Fitting a Nanobody to a Bacterial Cupin

A surface that mixes charged and nonpolar side chains poses a double problem: a binder must cover the greasy patches while leaving each nearby charge either a partner or access to water. The site considered here, on a bacterial Cupin 2 conserved barrel domain-containing protein, spreads such a mixture across strands, loops and helices.

Target sequence: MKESRSKLPVRLEAGGVCIQAHDWADINVARIRFPKGADAAPLLKGLPQDLCQCPHWGTVLKGAIHVRYADGSEETVRAGEVYYWPPGHTVRVDEDYEAIEFSPSGPMGEVINHLQTQLSK

Starting nanobody sequence: EVQLVESGGGVVQPGGSLRLSCAASGFTISDYNAYWYRQAAGIERELIAAILVGGFKLYVDSVKGRFTISRDNSENTMYLQMNSLRAEDTGLYYCATERSFTVYGRIEYWGQGTLVTVSS

Here is the predicted structure of the unmutated complex.
Amino acid sequence: MKESRSKLPVRLEAGGVCIQAHDWADINVARIRFPKGADAAPLLKGLPQDLCQCPHWGTVLKGAIHVRYADGSEETVRAGEVYYWPPGHTVRVDEDYEAIEFSPSGPMGEVINHLQTQLSK
Amino acid sequence: EVQLVESGGGVVQPGGSLRLSCAASGFTISDYNAYWYRQAAGIERELIAAILVGGFKLYVDSVKGRFTISRDNSENTMYLQMNSLRAEDTGLYYCATERSFTVYGRIEYWGQGTLVTVSS
């Protein structure tokens, strides 16, 4: 099975933030795009520790992403690098960003539902 | 001393407009993500709009197209222009600011709120 990034179903779109995703065999396969200056912090409020609790595996296609972990440590993942983010993280970007990201379908569905609920208020 | 002070709340008829202000002192507001929250009676505070450090703006669906968040860095002040107000917009409006990525961890400041009442 395969799909073009551009054809993955849109799950979330807000102000240039776009999550396109489809579930294959209990894995959420996502194309994540963030515009310059996007920060997940306001939409993660209400989750445990106000952080994303869904583990993510992925690779950065464009730009770089700053991640802060639950223990307070931080790192930057750049285009061409692969990452694993354990439960308990938040992210921001300084420039336009794109990644392909894989997550467990259940936990990722819960996070997407939370983000949609915050936005639909 | 660090402060956020909201102003501009009041009573307005449906369809009317109000402009809320959030004046920051003790820090530079443009270094922070800045937020407006709304709390209706008996409900938890809910984010309704954000302007991030890079200028990215975010609105929840219930206010999109009616409310505009903005920031005046020379006045160290954030604004919320509220147009086409509805009864369901009634509530206490809070200004908040946040930095998630600092050497001190997460820093968050809150105002005390300003009341908006939309009634016939």
């Amino acid at each position: 099975m395969k799909e073009s990034r551009s054809k993955l179903p849109v799950r979330l779109e807000a102000g240039g933030v776009c999550i396109q995703a489809h579930d294959w065999a209990d894995i959420n396969v996502a194309r994540i795009r963030f515009p310059k200056g996007a920060d997940a912090a306001p939409l993660l409020k209400g989750l445990p520790q106000d952080l994303c609790q869904c583990p993510h595996w992925g690779t950065v296609l464009k730009g770089a992403i700053h991640v802060r972990y639950a223990d307070g440590s931080e790192e930057t993942v750049r285009a061409g690098e692969v990452y694993y983010w354990p439960p308990g993280h938040t992210v921001r970007v300084d420039e336009d960003y794109e990644a392909i990201e894989f997550s467990p379908s259940g936990p990722m569905g819960e996070v997407i539902n939370h983000l949609q609920t915050q936005l639909s208020k | 001393e660090v402060q956020l002070v909201e102003s501009g709340g009041g009573v307005v008829q449906p369809g009317g407009s109000l402009r809320l202000s959030c004046a920051a002192s003790g820090f530079t507001i443009s270094d922070y993500n800045a937020y407006w929250y709304r709390q209706a009676a008996g409900i938890e505070r809910e984010l309704i709009a954000a302007i991030l450090v890079g200028g990215f703006k975010l609105y929840v669906d219930s206010v999109k197209g009616r409310f505009t968040i903005s920031r005046d860095n020379s006045e160290n002040t954030m604004y919320l222009q509220m147009n086409s107000l509805r009864a369901e917009d009634t509530g206490l409006y809070y200004c908040a600011t946040e930095r998630s990525f600092t050497v001190y961890g997460r820093i968050e400041y809150w105002g005390q709120g300003t009341l908006v009442t939309v009634s016939s």

Residues are numbered sequentially along each chain, not by an antibody scheme. All structures and binding outcomes here are computed predictions, not measurements.

At the start, the binder's CDR3 sets F101 against the target's strands, while its E98 and E108 form salt bridges with target K45. CDR1 and CDR2 cover the region around target D39 and P42, and the framework meets the target's C-terminal end. Each design below mutates the running best, initially this starting nanobody, and is compared with it.

1. Under L to D at position 58, F to Y at position 101 and R to M at position 106, the interface is predicted to become weaker. Beforehand, binder L58 rests on target L43 and L119, F101 lies against the strands, and R106 pairs with target D50. The variant has no reliable pose. A charge in a leucine patch, an added hydroxyl and a missing salt bridge are all plausible costs.

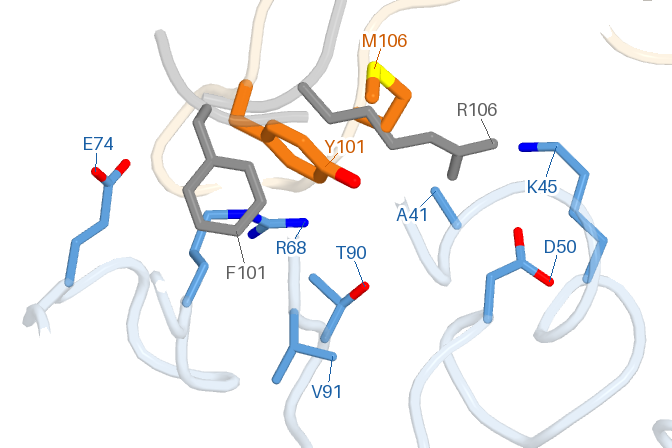
F to Y at position 101 and R to M at position 106 are overlaid on the earlier pose, with old side chains gray, new ones orange, and target residues, including K45, D50 and R68, blue. Only one of the repeated predictions is pictured each time, with dashes for its possible hydrogen bonds; the text counts only contacts that most of the models share.

2. Our model estimates that F to Y at position 56, T to K at position 102 and E to S at position 108 together diminish binding. Binder F56 originally touches target G15, V17 and P35, and T102 grazes target E74. The new contacts are uncertain, but serine cannot keep the salt bridge from position 108 to target K45, which may contribute.

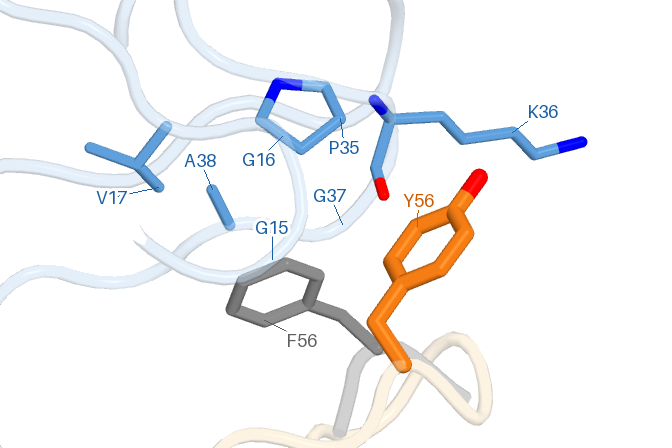
F to Y at position 56 is overlaid on the earlier pose near target G15, V17 and P35.

3. By the model's reckoning, the variant with Y to P at position 59 and E to D at position 98 is a weaker binder than the running best. It cannot be placed with confidence. Binder Y59 only brushes target L119, but proline could distort its strand, while the shorter aspartate may struggle to reach target K45.

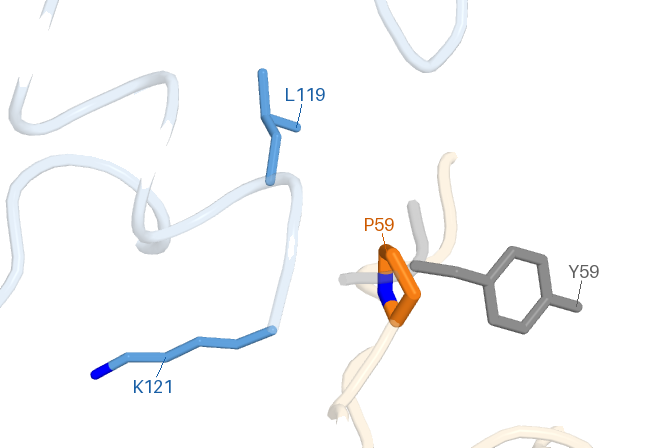
Y to P at position 59 is shown with target L119 and K121.

4. In a word, the forecast for T to F at position 102 is worse. This CDR3 threonine makes only glancing contact with target E74, and no dependable pose emerges for its replacement. The contacts leave the loss unexplained, although a large ring may be hard to accommodate here.

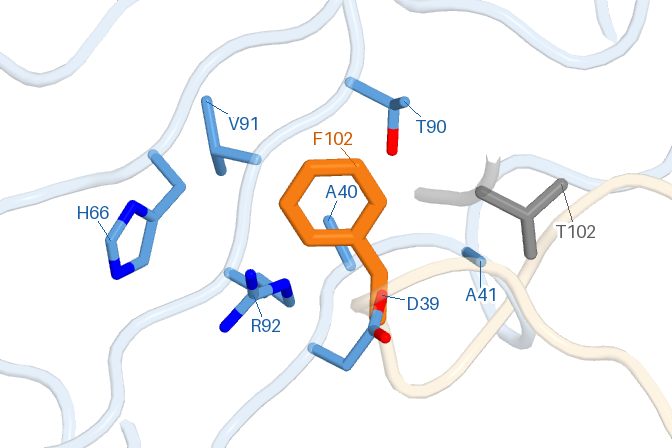
T to F at position 102 is overlaid on the earlier pose near target H66, T90 and R92.

5. Combining Y to K at position 35, L to M at position 58 and F to H at position 101 is likely a setback, according to the model. Binder Y35 originally lies against target P42 and K45, so lysine could bring like charges together. Methionine and histidine may also fit less well where L58 and F101 sat. With the pose unresolved and the mutations combined, none can be singled out.

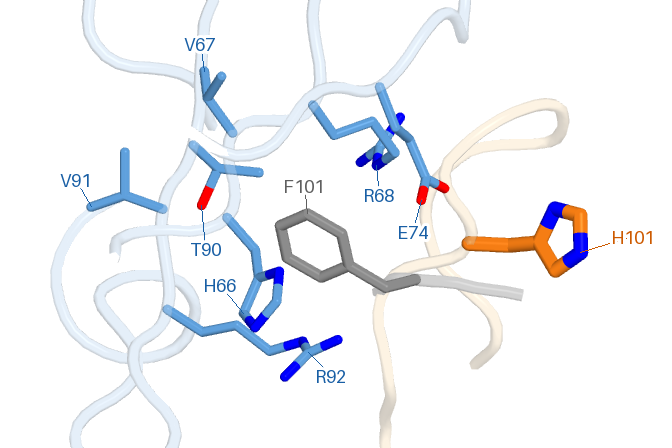
F to H at position 101 is overlaid on the earlier pose among target H66, R68, T90 and R92.

6. With F to I at position 101, T to L at position 102 and R to S at position 106, the interface is expected to weaken. Binder F101 spans target H66, V67, R68, E74, T90, V91 and R92, a broad surface that branched isoleucine may cover poorly. Serine also gives up the charge that pairs with target D50. No trustworthy pose is available to check either explanation.

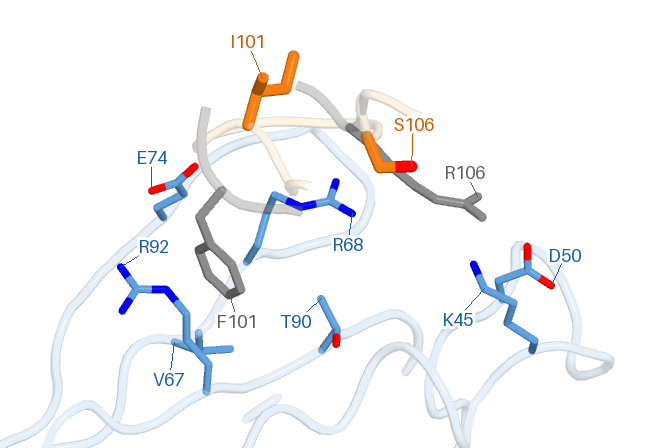
F to I at position 101 and R to S at position 106 are overlaid on the earlier pose near target D50, R68 and T90.

7. Our model estimates that Y to F at position 35 diminishes binding. Only a hydroxyl is removed from the CDR1 ring that meets target P42 and K45, yet the binder's placement becomes uncertain. That polar tip may suit the neighboring lysine, but the starting contacts show no hydrogen bond to explain the effect.

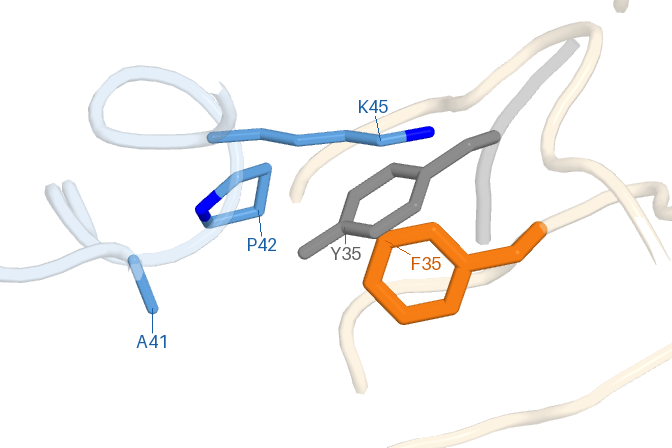
Y to F at position 35 is shown with target A41, P42 and K45.

8. By the model's reckoning, Y to P at position 104 gives a stronger binder than the running best, which is still the starting nanobody. The tyrosine has no steady partner, whereas proline rests against target L51. A backbone hydrogen bond to target R68 passes from binder S100 to F101, and binder I107 meets target K45. Binder R106 loses both its salt bridge to target D50 and its unfavorable closeness to K45. Proline may help by stiffening CDR3 in a suitable shape, and the mutation is carried forward.

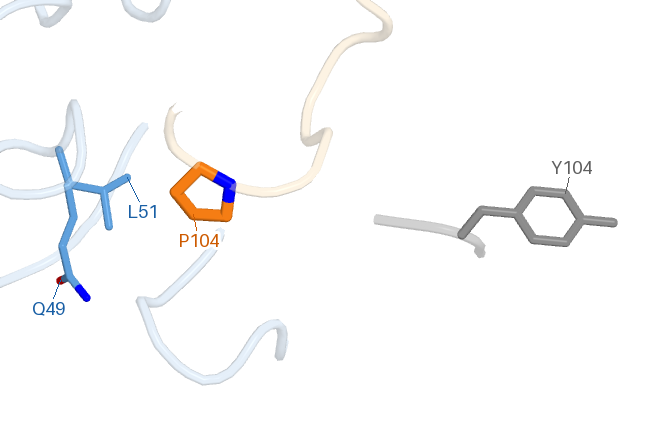
Y to P at position 104 is shown near target Q49 and L51, with the old binder overlaid on the new pose.

9. Summed up briefly, the prediction for Y to F at position 35, F to Y at position 101 and P to A at position 104 is far worse. The variant finds no convincing pose. It repeats the unfavorable mutation of design 7, adds a hydroxyl to the ring facing the target's strands, and removes the proline touching target L51. These costs may accumulate.

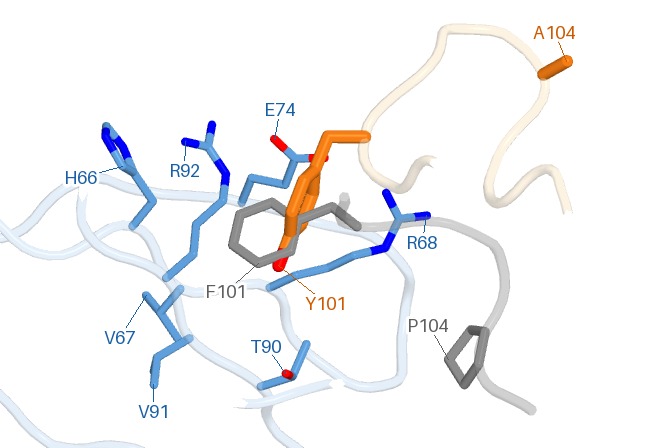
F to Y at position 101 and P to A at position 104 are overlaid on the earlier pose with target H66, R68 and R92.

10. L to E at position 52 is likely a large setback for predicted binding. This CDR2 leucine lies against target A38 and D39. The new arrangement is uncertain, but repulsion between glutamate and that aspartate is a reasonable inference.

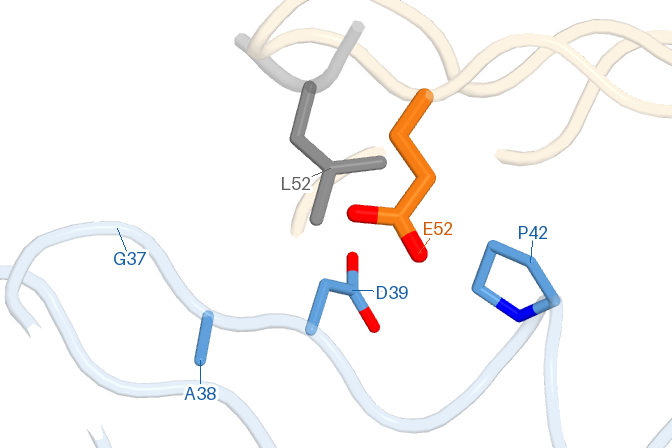
L to E at position 52 is shown with target A38, D39 and P42.

11. Under K to I at position 57, S to L at position 100 and G to E at position 105, the modelled interface becomes much stronger. Position 100 trades a hydrogen bond to target D39 for packing against A41 and a backbone hydrogen bond to R68. Binder F101 loses its own bond to R68, but the backbones of binder T102 and V103 gain bonds to target E74 and R68, respectively. Binder I57 has no steady contact and E105 only skims R68. A better-seated CDR3 may explain the gain, though no mutation is isolated. All three are carried forward.

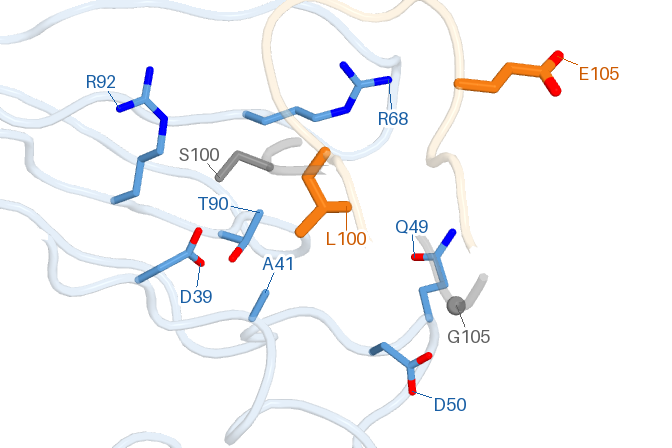
S to L at position 100 and G to E at position 105 are shown with target D39, A41, D50 and R68.

12. Our model estimates that N to H at position 33 with V to T at position 103 greatly diminishes binding. Histidine keeps the hydrogen bond to target D39 and adds packing against it, while threonine keeps the backbone bond to target R68. These nearly unchanged contacts do not account for the loss.

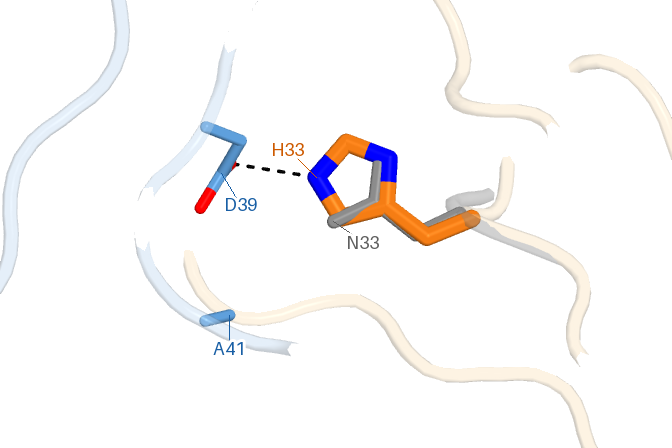
N to H at position 33 is shown with target D39 and A41.

13. By the model's reckoning, the variant with L to A at position 52 and L to W at position 100 binds more strongly than the running best. Where L100 touches target A41, tryptophan lies across target L51, R68 and T90, retaining the backbone bond to R68. Alanine still touches target D39, and binder A50 and F56 now reach target P42. The broad indole may fill space while the smaller alanine lets CDR2 settle. Both mutations are carried forward.

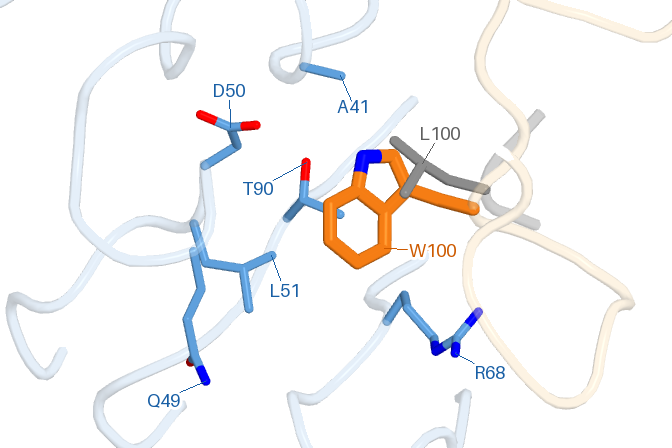
L to W at position 100 is shown with target A41, L51, R68 and T90.

14. Put briefly, the computed verdict on A to H at position 52 is far worse. Histidine keeps contact with target D39, reaches P42 and hydrogen-bonds to the backbone of G37. However, binder F56 and L58 both lose touch with P42. The polar ring seems to gain its contacts at its neighbors' expense.

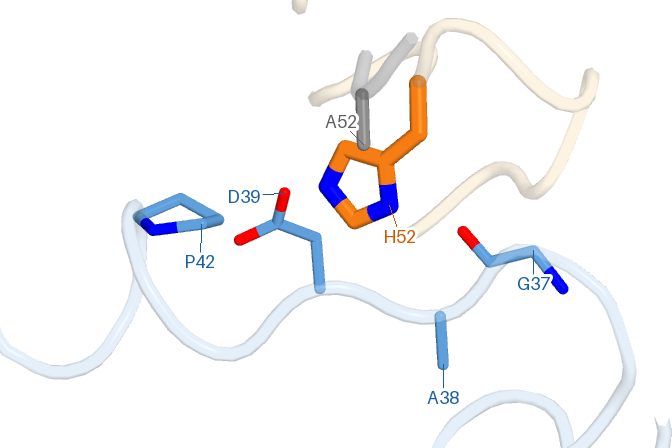
A to H at position 52 is shown with target G37, D39 and P42.

15. L to F at position 58 with E to P at position 105 is likely a setback, the model indicates. Phenylalanine keeps leucine's partners, target P42, L43 and L119, and proline gains target D50 and L51. Binder W100, however, exchanges its contact with target L51 and its backbone bond to R68 for contacts with D39 and R92. This rearrangement may be the cost, and either mutation could cause it.

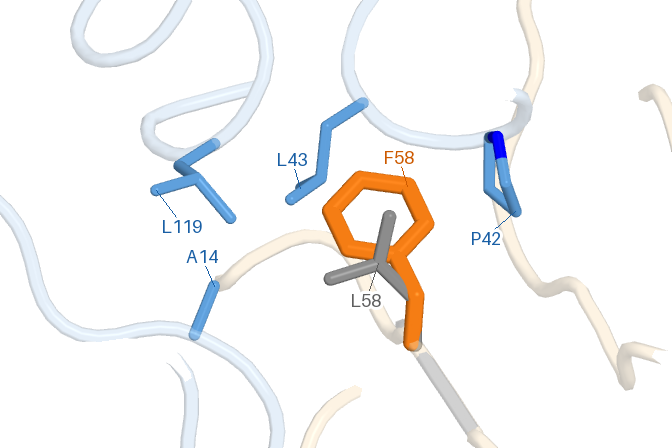
L to F at position 58 is shown with target P42, L43 and L119.

16. Under N to F at position 33, the interface is predicted to become much weaker. The ring touches target D39, A41 and P42 but cannot supply asparagine's hydrogen bond to D39. Meanwhile, binder F101 loses contact with target H66, V67 and R68, suggesting that bulk in CDR1 unseats CDR3. The result with histidine in design 12 also fits a preference for a small side chain here.

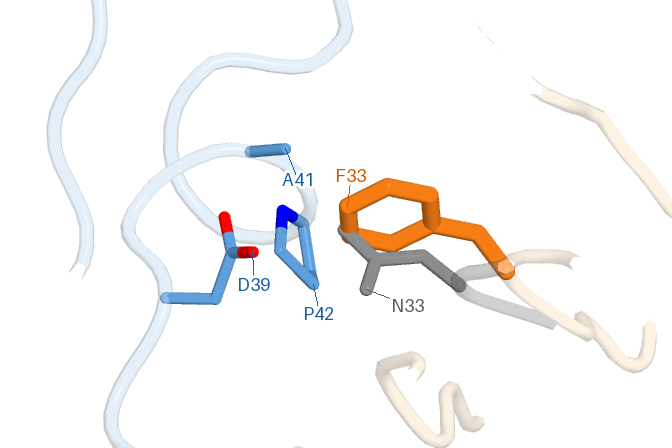
N to F at position 33 is shown with target D39, A41 and P42.

The best of the series is design 13, which is predicted to bind far better than the start. It carries A52, I57, W100, P104 and E105.

Final sequence: EVQLVESGGGVVQPGGSLRLSCAASGFTISDYNAYWYRQAAGIERELIAAIAVGGFILYVDSVKGRFTISRDNSENTMYLQMNSLRAEDTGLYYCATERWFTVPERIEYWGQGTLVTVSS

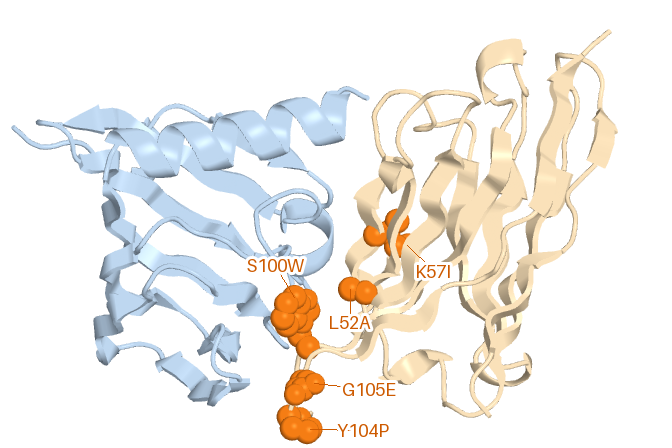
The final complex is shown with the target pale blue, the binder pale orange, and side chains that differ from the start as orange spheres.

Against this target, the predictions favor a CDR3 with broad aromatic side chains at positions 100 and 101, covering the strands around target R68 and T90, and proline at 104. The loop's backbone supplies hydrogen bonds to target R68 and E74. Around target D39 and P42, they favor a compact hydrogen-bond donor at binder position 33, tyrosine at 35, a nonpolar residue at 52 (alanine, when paired with W100), and hydrophobic packing from F56 and L58. The best design also retains salt bridges from binder E98 and E108 to target K45 and from binder R106 to target D50, plus framework backbone bonds to the target's C-terminal end, although none of these is tested alone.

The predictions disfavor glutamate or histidine at binder position 52, phenylalanine at 33 or 102, and loss of the hydroxyl at 35. They also suggest avoiding side chains that win new contacts by displacing well-seated neighbors.